The starting design is a 71-residue minibinder that lays a four-stranded sheet against its target, a gammaproteobacterial protein of the polyketide cyclase/dehydrase and lipid transport family.

Target sequence: MEQPDVKVETDISAKPSKVWSIISNFSKWNVWHANSVRVVTSEGLPQKLYTQMAGVSVWFNLRKVKTIDEQYLEWTGSFPFTEVLLNGTRKFTLTEVSENSCKLTQEETFGGLLSFLFKSKLSTKYQIRYQLHNEKIKALAELKI

Starting binder: SEEEAIRDAIKLAVKQIRDDYPVEAIGITPYYDPETGTVYLFVVYKVDGEWQLALAVVDKNGKLKIIDLGN

Computed backbone of the complex, before any changes:
Amino acid sequence: MEQPDVKVETDISAKPSKVWSIISNFSKWNVWHANSVRVVTSEGLPQKLYTQMAGVSVWFNLRKVKTIDEQYLEWTGSFPFTEVLLNGTRKFTLTEVSENSCKLTQEETFGGLLSFLFKSKLSTKYQIRYQLHNEKIKALAELKI
Amino acid sequence: SEEEAIRDAIKLAVKQIRDDYPVEAIGITPYYDPETGTVYLFVVYKVDGEWQLALAVVDKNGKLKIIDLGN
């Protein structure tokens, strides 16, 4: 059984549709994403993610984007010139628990020719980061206003 | 030129990293952005038996920034 390199799960007291509206609103990702980010879309699908790292604007190409409304978002991301060397497949899964509750699961698996060198470091870093994303998404989804 | 910009950027980044760490091995994959004149270097290097991952960015004016991607 293959396990992801990163997996975080968060129970949310909100409808799956509410949580999905936050995740799928790519223009507002900077509200809950740990880094300052800007998602560029084409025909409603995410294509690039720009972020600031140490005051420098960098970007990731997002490929193999898959969505199922209110259930699932997946992509494989990398710097444009390093995809074969190192990439990450990131998944958001919403699982309905009840009419007004769900579970948000984020996963990532690192791939590429050099991934075996960095899995442990990247897993530790992104475990912490994606847990923070889930907690921010939870807080937004559980707001009454 | 692109070739000259890449060569200069690699020299600058390698010198900085070797000045900062006792590097045992280093590998670099460059990318030149012709729209901005910026060189991006995907850098893997080994220090104390551990591999490190960084992005080095050298702008058109030769200013270097190094971003640690693994910590």
């Amino acid at each position: 059984m293959e396990q992801p390199d990163v997996k975080v799960e968060t129970d949310i007291s909100a409808k799956p549709s509410k949580v999905w509206s936050i995740i799928s609103n790519f223009s507002k990702w900077n509200v809950w994403h740990a880094n300052s980010v800007r998602v560029v879309t084409s025909e409603g699908l995410p294509q690039k993610l720009y972020t600031q790292m140490a005051g420098v604007s960098v970007w990731f190409n997002l490929r193999k984007v898959k969505t199922i409304d209110e259930q699932y978002l997946e992509w494989t991301g990398s710097f444009p010139f390093t995809e074969v060397l190192l990439n990450g497949t990131r998944k958001f899964t919403l699982t309905e628990v009840s009419e007004n509750s769900c579970k948000l699961t984020q996963e990532e698996t690192f791939g590429g020719l050099l991934s075996f060198l960095f899995k442990s470091k990247l897993s530790t870093k992104y475990q912490i980061r994606y847990q923070l994303h889930n907690e921010k998404i939870k807080a937004l989804a559980e707001l009454k206003i | 030129s692109e070739e000259e910009a890449i060569r200069d950027a690699i020299k600058l980044a390698v010198k900085q990293i070797r000045d900062d760490y006792p590097v045992e091995a280093i590998g670099i994959t460059p990318y030149y952005d012709p729209e901005t004149g910026t060189v991006y270097l995907f850098v893997v290097y080994k220090v104390d038996g551990e591999w490190q991952l960084a992005l080095a960015v050298v702008d058109k004016n030769g200013k270097l920034k190094i971003i640690d991607l693994g910590n």

The contact is mostly hydrophobic. The binder's Tyr31 and Tyr40 rest on the target's Trp59 and Phe81, while its Phe42 meets a target loop at Phe81, Thr82, Leu85 and Leu86. Binder residues Val44, Trp51 and Leu53 gather around Phe118 on a target helix, and Gln52, Lys65 and Leu69 add hydrogen bonds.

All structures and binding outcomes here are predictions from modeled complexes, not measurements. Each mutant is built on the best design so far, the incumbent, and compared with it.

## Mutant 1: W51R, Q52A, I67T

Should the binder carry W51R, Q52A and I67T, its predicted affinity will fall sharply. No reliable pose emerges. In the incumbent's third strand, Trp51 covers the target's Leu117 and Phe118, and Gln52 hydrogen-bonds to target Lys121. On the fourth, Ile67 touches target Met53. Arginine and threonine are probably too polar for these oily spots, and alanine cannot make the side-chain bond.

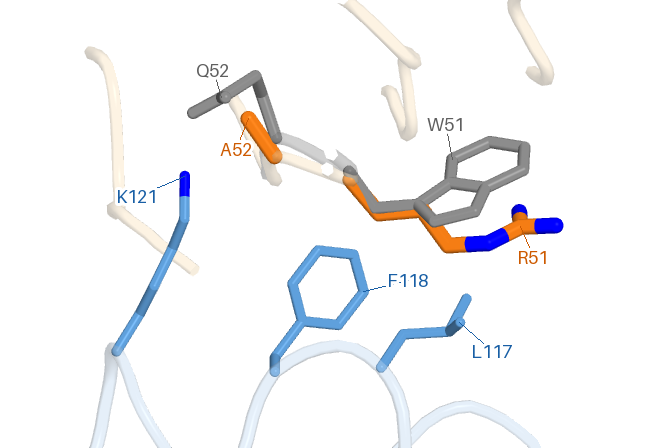
W51R and Q52A, laid onto the incumbent's pose near target Leu117, Phe118 and Lys121, with old side chains gray, new ones orange and target residues blue. Each close-up shows one of several predicted models, with close polar atoms joined by dashes; only those that persist from model to model count as bonds in the text.

## Mutant 2: K65A, I67W, L69D

With K65A, I67W and L69D introduced, modeled affinity drops steeply. The binder has no dependable placement. Alanine cannot reproduce the hydrogen bond from binder Lys65 to the backbone of target Ala54, and tryptophan may crowd target Met53. Aspartate brings charge where the binder's Leu69 leans on target Phe79.

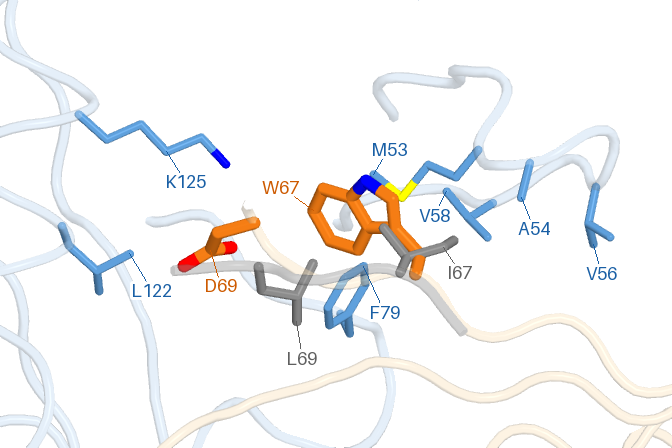
I67W and L69D near target Met53, Val56, Phe79 and Lys125.

## Mutant 3: V44I, I67V

The model estimates that V44I and I67V leave binding about the same. On the binder's second strand, the longer Ile44 reaches target Leu114 as well as Phe118, and binder Val67 touches target Val56 alongside Met53. Losses may offset these gains: binder Tyr31 leaves target Trp59, and binder Lys65 gives up its hydrogen bond. The incumbent stays.

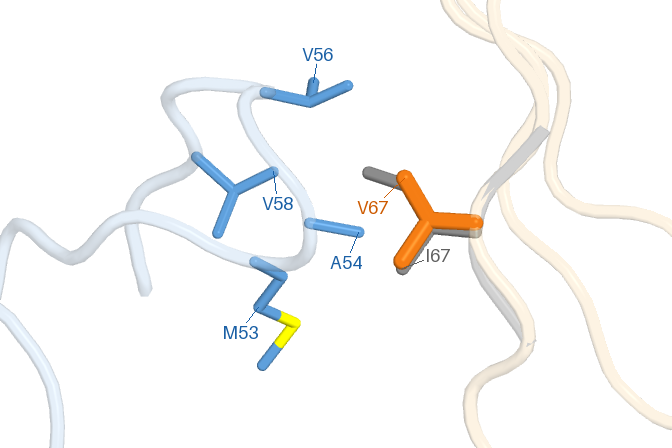
I67V beside target Met53, Ala54, Val56 and Val58.

## Mutant 4: I26M, F42L

Should the binder carry I26M and F42L, its predicted affinity will rise. The contacts do not explain why. Binder position 26, on the first strand, has no lasting contact either way, and Leu42 keeps the target's Phe81 and Thr82 but lets go of Leu85 and Leu86. Both replacements enter the incumbent.

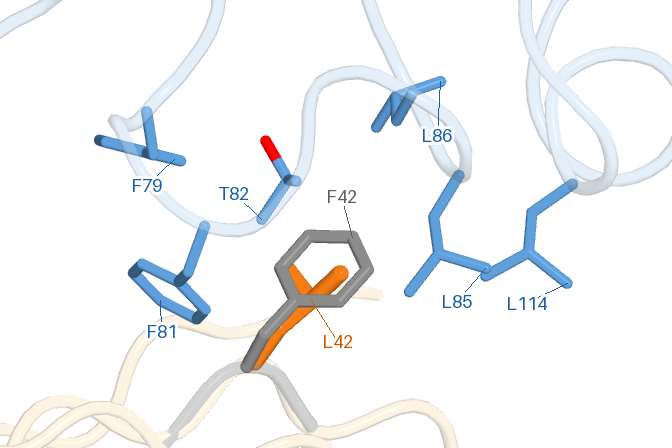
F42L among target Phe81, Thr82, Leu85 and Leu86.

## Mutant 5: L53E, I67M, G70V

With L53E, I67M and G70V introduced, computed affinity falls a long way. The model cannot place the binder with confidence. Glutamate is a plausible culprit, since binder Leu53 sits against the target's Leu86 and Phe118, where a charge would be costly to bury. The replacements at binder Ile67 and tail residue Gly70 cannot be judged separately.

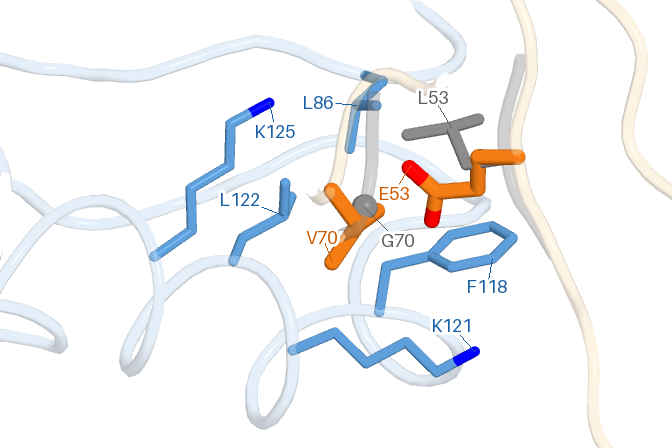
L53E and G70V, laid onto the incumbent's pose near target Leu86, Phe118 and Leu122.

## Mutant 6: V44L, Q52W, L69E

The model estimates that V44L, Q52W and L69E greatly diminish binding. The pose is uncertain. Leucine changes the shape facing target Phe118, tryptophan replaces the glutamine bonded to target Lys121, and glutamate offers target Phe79 a charge in place of a hydrocarbon. Any of these could contribute.

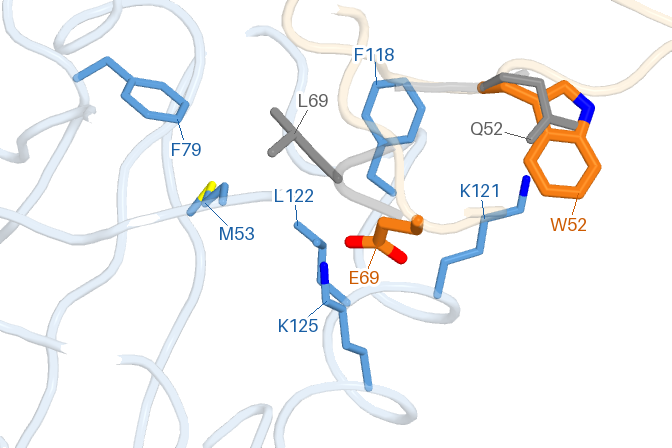
L69E and Q52W, laid onto the incumbent's pose near target Phe79, Lys121 and Lys125.

## Mutant 7: Y31R, L42Q, L69M

Should the binder carry Y31R, L42Q and L69M, its expected affinity will plunge. There is no trustworthy pose to inspect. The binder's Tyr31 and Leu42 both lie against target Phe81, so making both strongly polar probably spoils that patch. Methionine at binder position 69 is chemically milder.

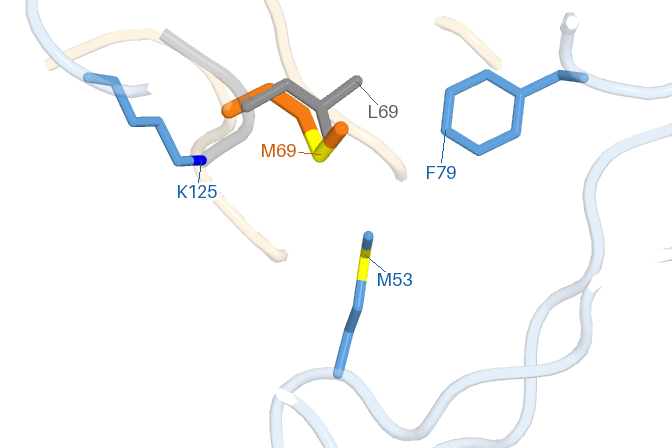
L69M near target Met53, Phe79 and Lys125.

## Mutant 8: L41I, L69I

With L41I and L69I introduced, predicted affinity falls. Binder position 41 only grazes target Phe81 in either form. Binder Ile69 still meets target Phe79 but loses the backbone hydrogen bond to target Lys125, and binder Leu53 slips off target Leu86. Isoleucine branches closer to the backbone than leucine, which may shift the tail.

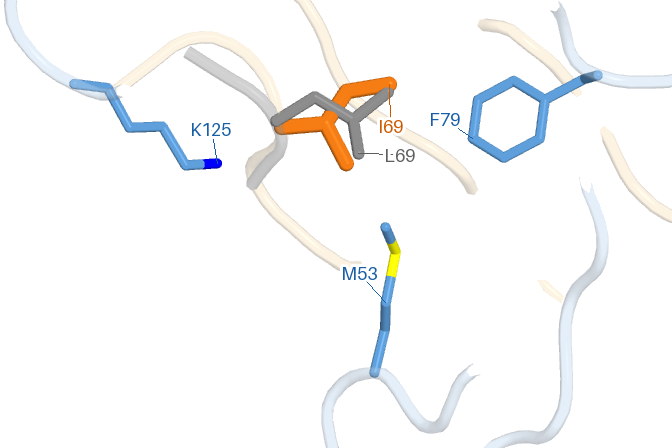
L69I beside target Met53, Phe79 and Lys125.

## Mutant 9: L53I, G70L, N71Q

The model estimates that L53I, G70L and N71Q boost binding. Binder Gly70 hardly reaches the target helix, whereas Leu70 settles against its Phe118, Lys121 and Leu122. That new hydrophobic contact is a likely source of the gain, though it is not tested alone. Binder Ile53 keeps target Phe118 but loses Leu86, and binder Gln71 only brushes target Lys125. All three replacements carry forward.

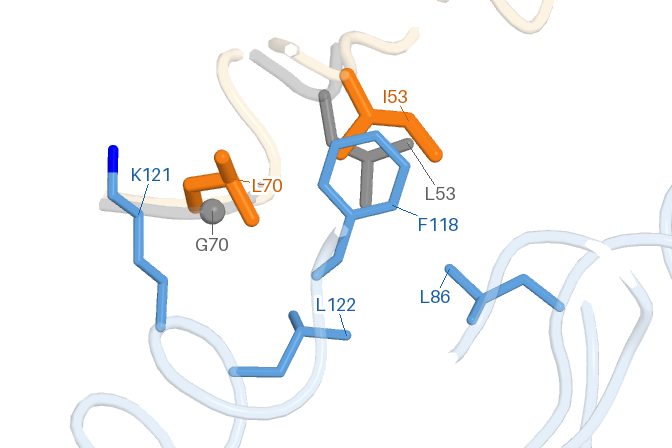
G70L and L53I with target Leu86, Phe118, Lys121 and Leu122.

## Mutant 10: V44A, I53V

Should the binder carry V44A and I53V, its modeled affinity will fall sharply. Both replacements shorten side chains facing target Phe118. Binder Val53 still packs there, but Ala44 scarcely reaches it, and binder Tyr31 loses target Trp59. The sheet probably leaves too much space around the Phe118 ring.

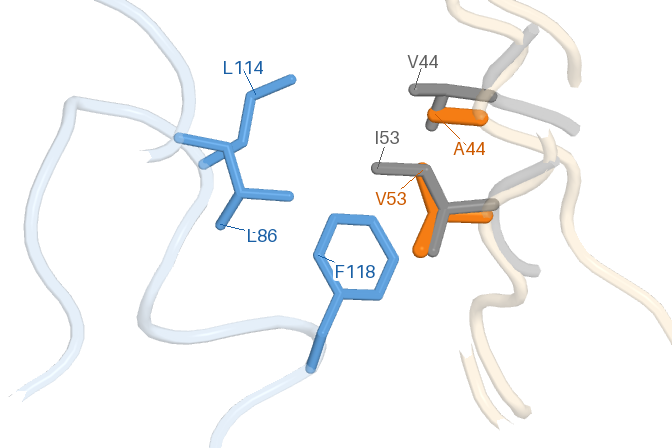
I53V and V44A near target Leu86, Leu114 and Phe118.

## Mutant 11: Y31F, L42F

With Y31F and L42F introduced, computed affinity drops heavily. Binder Phe31 retains the target's Trp59 and Phe81 and adds Pro80. Binder Phe42 gains the target's Phe79 and Leu86 but leaves Phe81. Elsewhere, binder Tyr40 also loses target Phe81, and binder Thr29 loses target Leu85. This mixed exchange does not readily explain so large a drop.

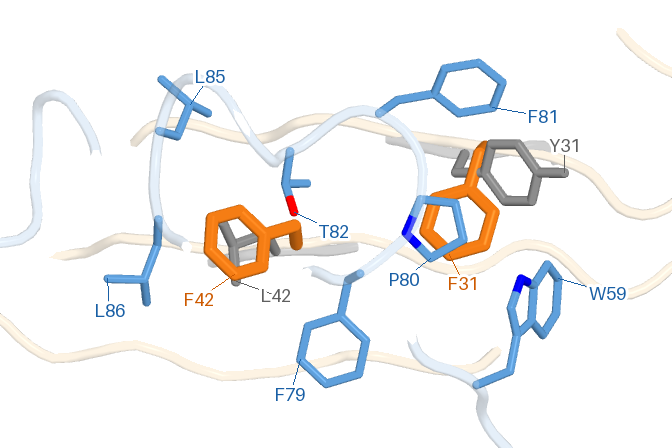
L42F and Y31F among target Trp59, Phe79, Pro80, Phe81 and Leu86.

## Mutant 12: Y40W, D68E, L69E

The model estimates that Y40W, D68E and L69E weaken binding greatly. The binder's larger Trp40 adds the target's Val56 and Val58, while binder position 68 stays out of steady contact. Binder Glu69, however, loses both the packing on target Phe79 and the backbone bond to target Lys125. Binder Leu70 shifts from target Phe118 to Phe79, and binder Glu50 loses a salt bridge to target Lys121. A displaced tail may outweigh the extra packing and new hydrogen bonds to that lysine.

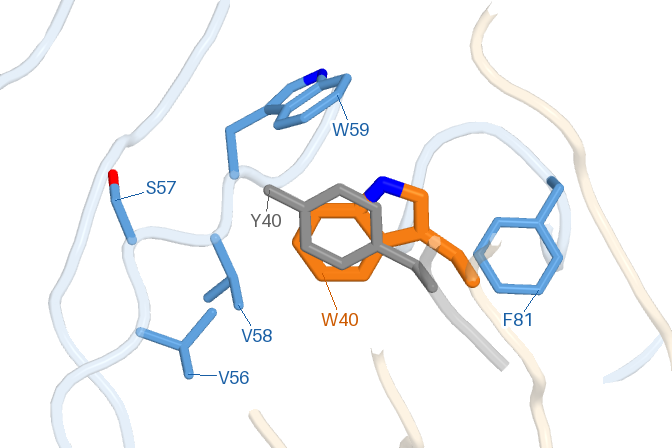
Y40W against target Val56, Val58, Trp59 and Phe81.

## Mutant 13: Q52Y, I67L, L70T

Should the binder carry Q52Y, I67L and L70T, its predicted affinity will fall steeply. Binder Gln52 now makes only glancing contact, and tyrosine there packs against target Lys121. Binder Leu67 adds target Val56. But binder Thr70 no longer reaches target Leu122, and binder Tyr31 leaves target Trp59. Smaller and more polar than leucine, threonine probably covers the helix less well.

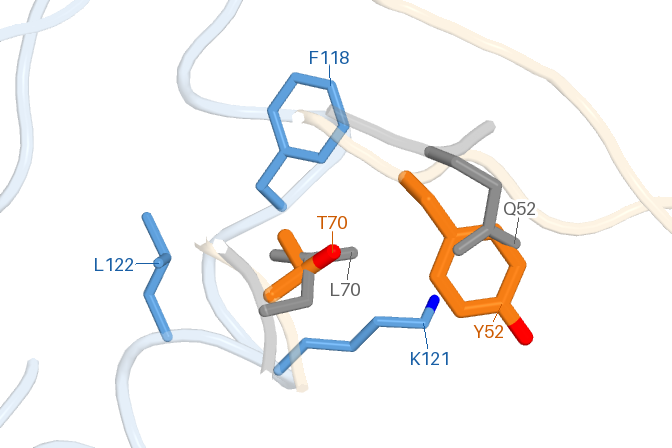
L70T and Q52Y beside target Phe118, Lys121 and Leu122.

## Mutant 14: Y31E, Y40K, D68N

With Y31E, Y40K and D68N introduced, expected affinity collapses. No convincing pose is found. The binder tyrosines that cover the target's Trp59 and Phe81 both become charged, flexible side chains, likely poor partners for this aromatic patch. Binder Asp68 has no steady contact to lose.

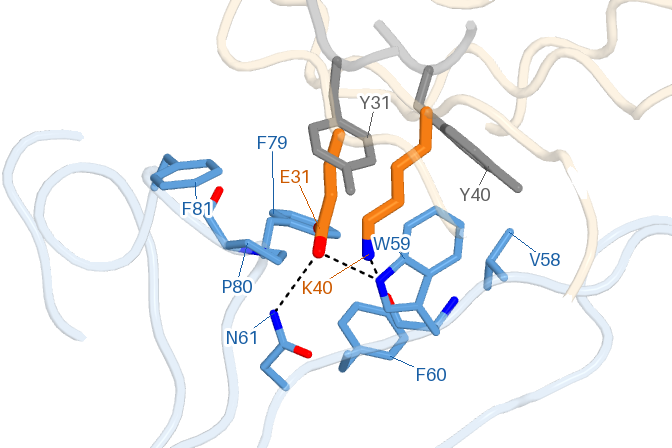
Y40K and Y31E near target Val58, Trp59, Phe79 and Phe81.

## Mutant 15: P30V, L55Y

The model estimates that P30V and L55Y diminish binding substantially. Binder position 30 loses its faint touch on target Phe81. On the binder's third strand, Tyr55 keeps the target's Val58 and Phe79 but loses Phe81. Binder Leu42 also leaves that ring, and binder Tyr31 leaves target Trp59. Tyrosine may be too bulky here, or removing proline may alter the first strand.

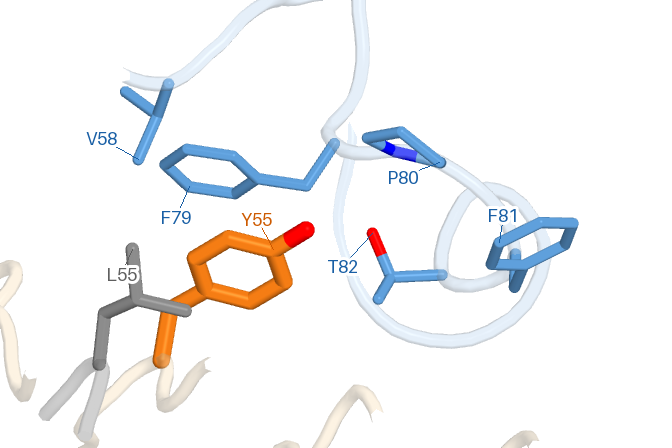
L55Y among target Val58, Phe79 and Phe81.

## Mutant 16: Y31F, L42F, I53L

Should the binder carry Y31F, L42F and I53L, its predicted affinity will rise. Binder Phe31, lacking tyrosine's hydroxyl, spreads across the target's Val58, Trp59, Phe79, Pro80 and Phe81. Binder Phe42 meets the target's Phe79, Thr82, Leu85 and Leu86, binder Leu53 regains target Leu86, and binder Asp33 picks up target Trp59.

This mutant differs from mutant 11 only at binder position 53, so leucine there turns a large predicted loss into a gain. Its shape may let the two phenylalanines seat better than isoleucine does. All three replacements join the incumbent.

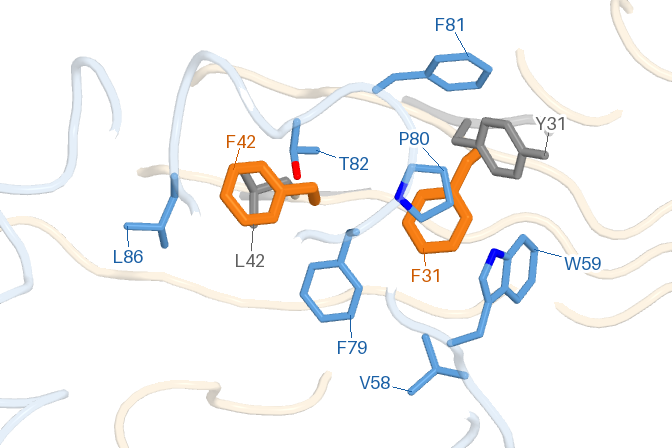
Y31F and L42F with target Val58, Trp59, Phe79, Phe81 and Leu86.

## Mutant 17: Y32G, L53F

With Y32G and L53F introduced, modeled affinity falls sharply. Binder Phe53 adds target Leu122 to Leu86 and Phe118, but binder Phe31 loses target Val58. Binder position 32 only skims target Trp59 either way. Glycine may loosen the first strand, or the new ring may overfill its space. The contacts do not settle which.

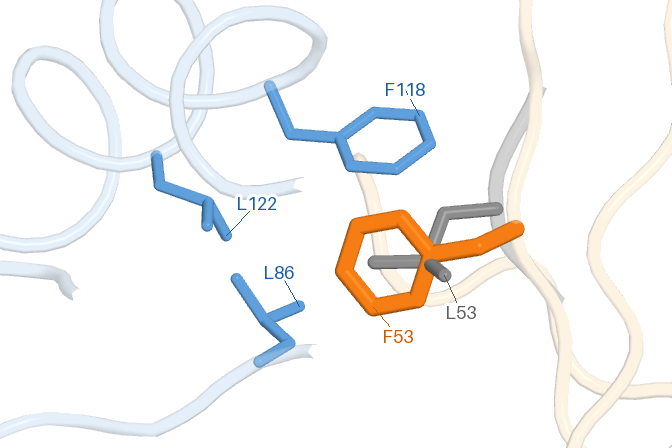
L53F beside target Leu86, Phe118 and Leu122.

## Mutant 18: F31H, Q52A, Q71M

The model estimates that F31H, Q52A and Q71M diminish binding. Binder His31 retains only target Phe81, suggesting that a smaller, polar ring covers this patch poorly. The binder's Thr29 and Asp33 also lose their packing, although its Tyr40 regains target Phe81. Binder position 52 remains peripheral, and binder Met71 lacks the backbone hydrogen bond that Gln71 makes to target Lys125 in the incumbent.

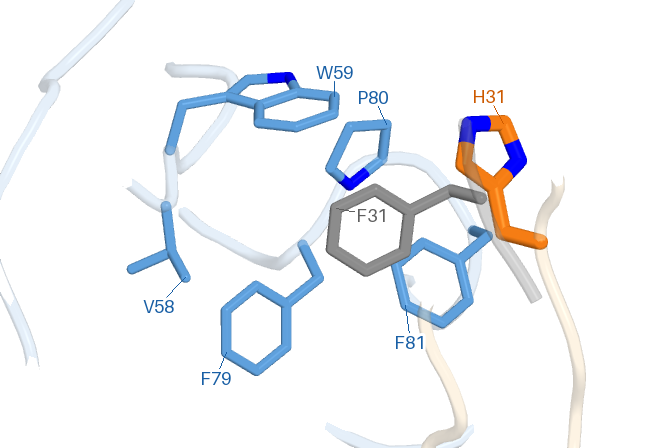
F31H near target Val58, Trp59, Phe79, Pro80 and Phe81.

## What the target wants

Mutant 16 is the best design overall, with a confidently modeled interface and far stronger predicted binding than the start. It carries I26M, Y31F, G70L and N71Q, while binder positions 42 and 53 have returned to their original residues.

Final binder: SEEEAIRDAIKLAVKQIRDDYPVEAMGITPFYDPETGTVYLFVVYKVDGEWQLALAVVDKNGKLKIIDLLQ

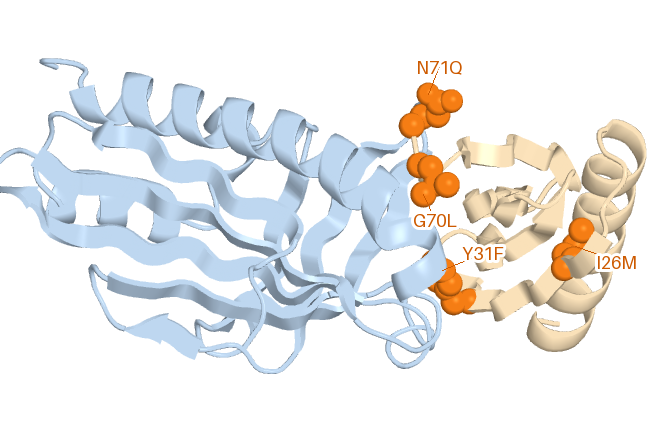
The whole final complex, with the target pale blue, the binder pale orange and side chains that differ from the start as orange spheres.

The predictions favor hydrophobic cover for two patches. Over the target's Val58, Trp59 and Phe79-to-Leu86 loop, they favor aromatic rings at binder positions 31 and 40, with leucine at 55. Binder position 42 can take leucine or phenylalanine, depending on its neighbors, and the Phe31 and Phe42 pair fares well with leucine at 53 but poorly with isoleucine. Around target Phe118, the favored binder residues are Trp51, Leu53, Leu70 and at least a valine's bulk at 44.

At the edges, the best model keeps the binder's Ile67 and Leu69 against target Met53, with Leu69 also on target Phe79. Polar links run from binder Glu50 to target Lys121, from binder Lys65 to the backbone of target Ala54, and from the binder's tail backbone to target Lys125.

Since every mutant combines replacements, most single effects remain inferences. Still, the predictions argue against charge at binder positions 31, 40, 51, 53 and 69, against shrinking the side chains around target Phe118, and against assuming that a bigger ring with more contacts will fit better.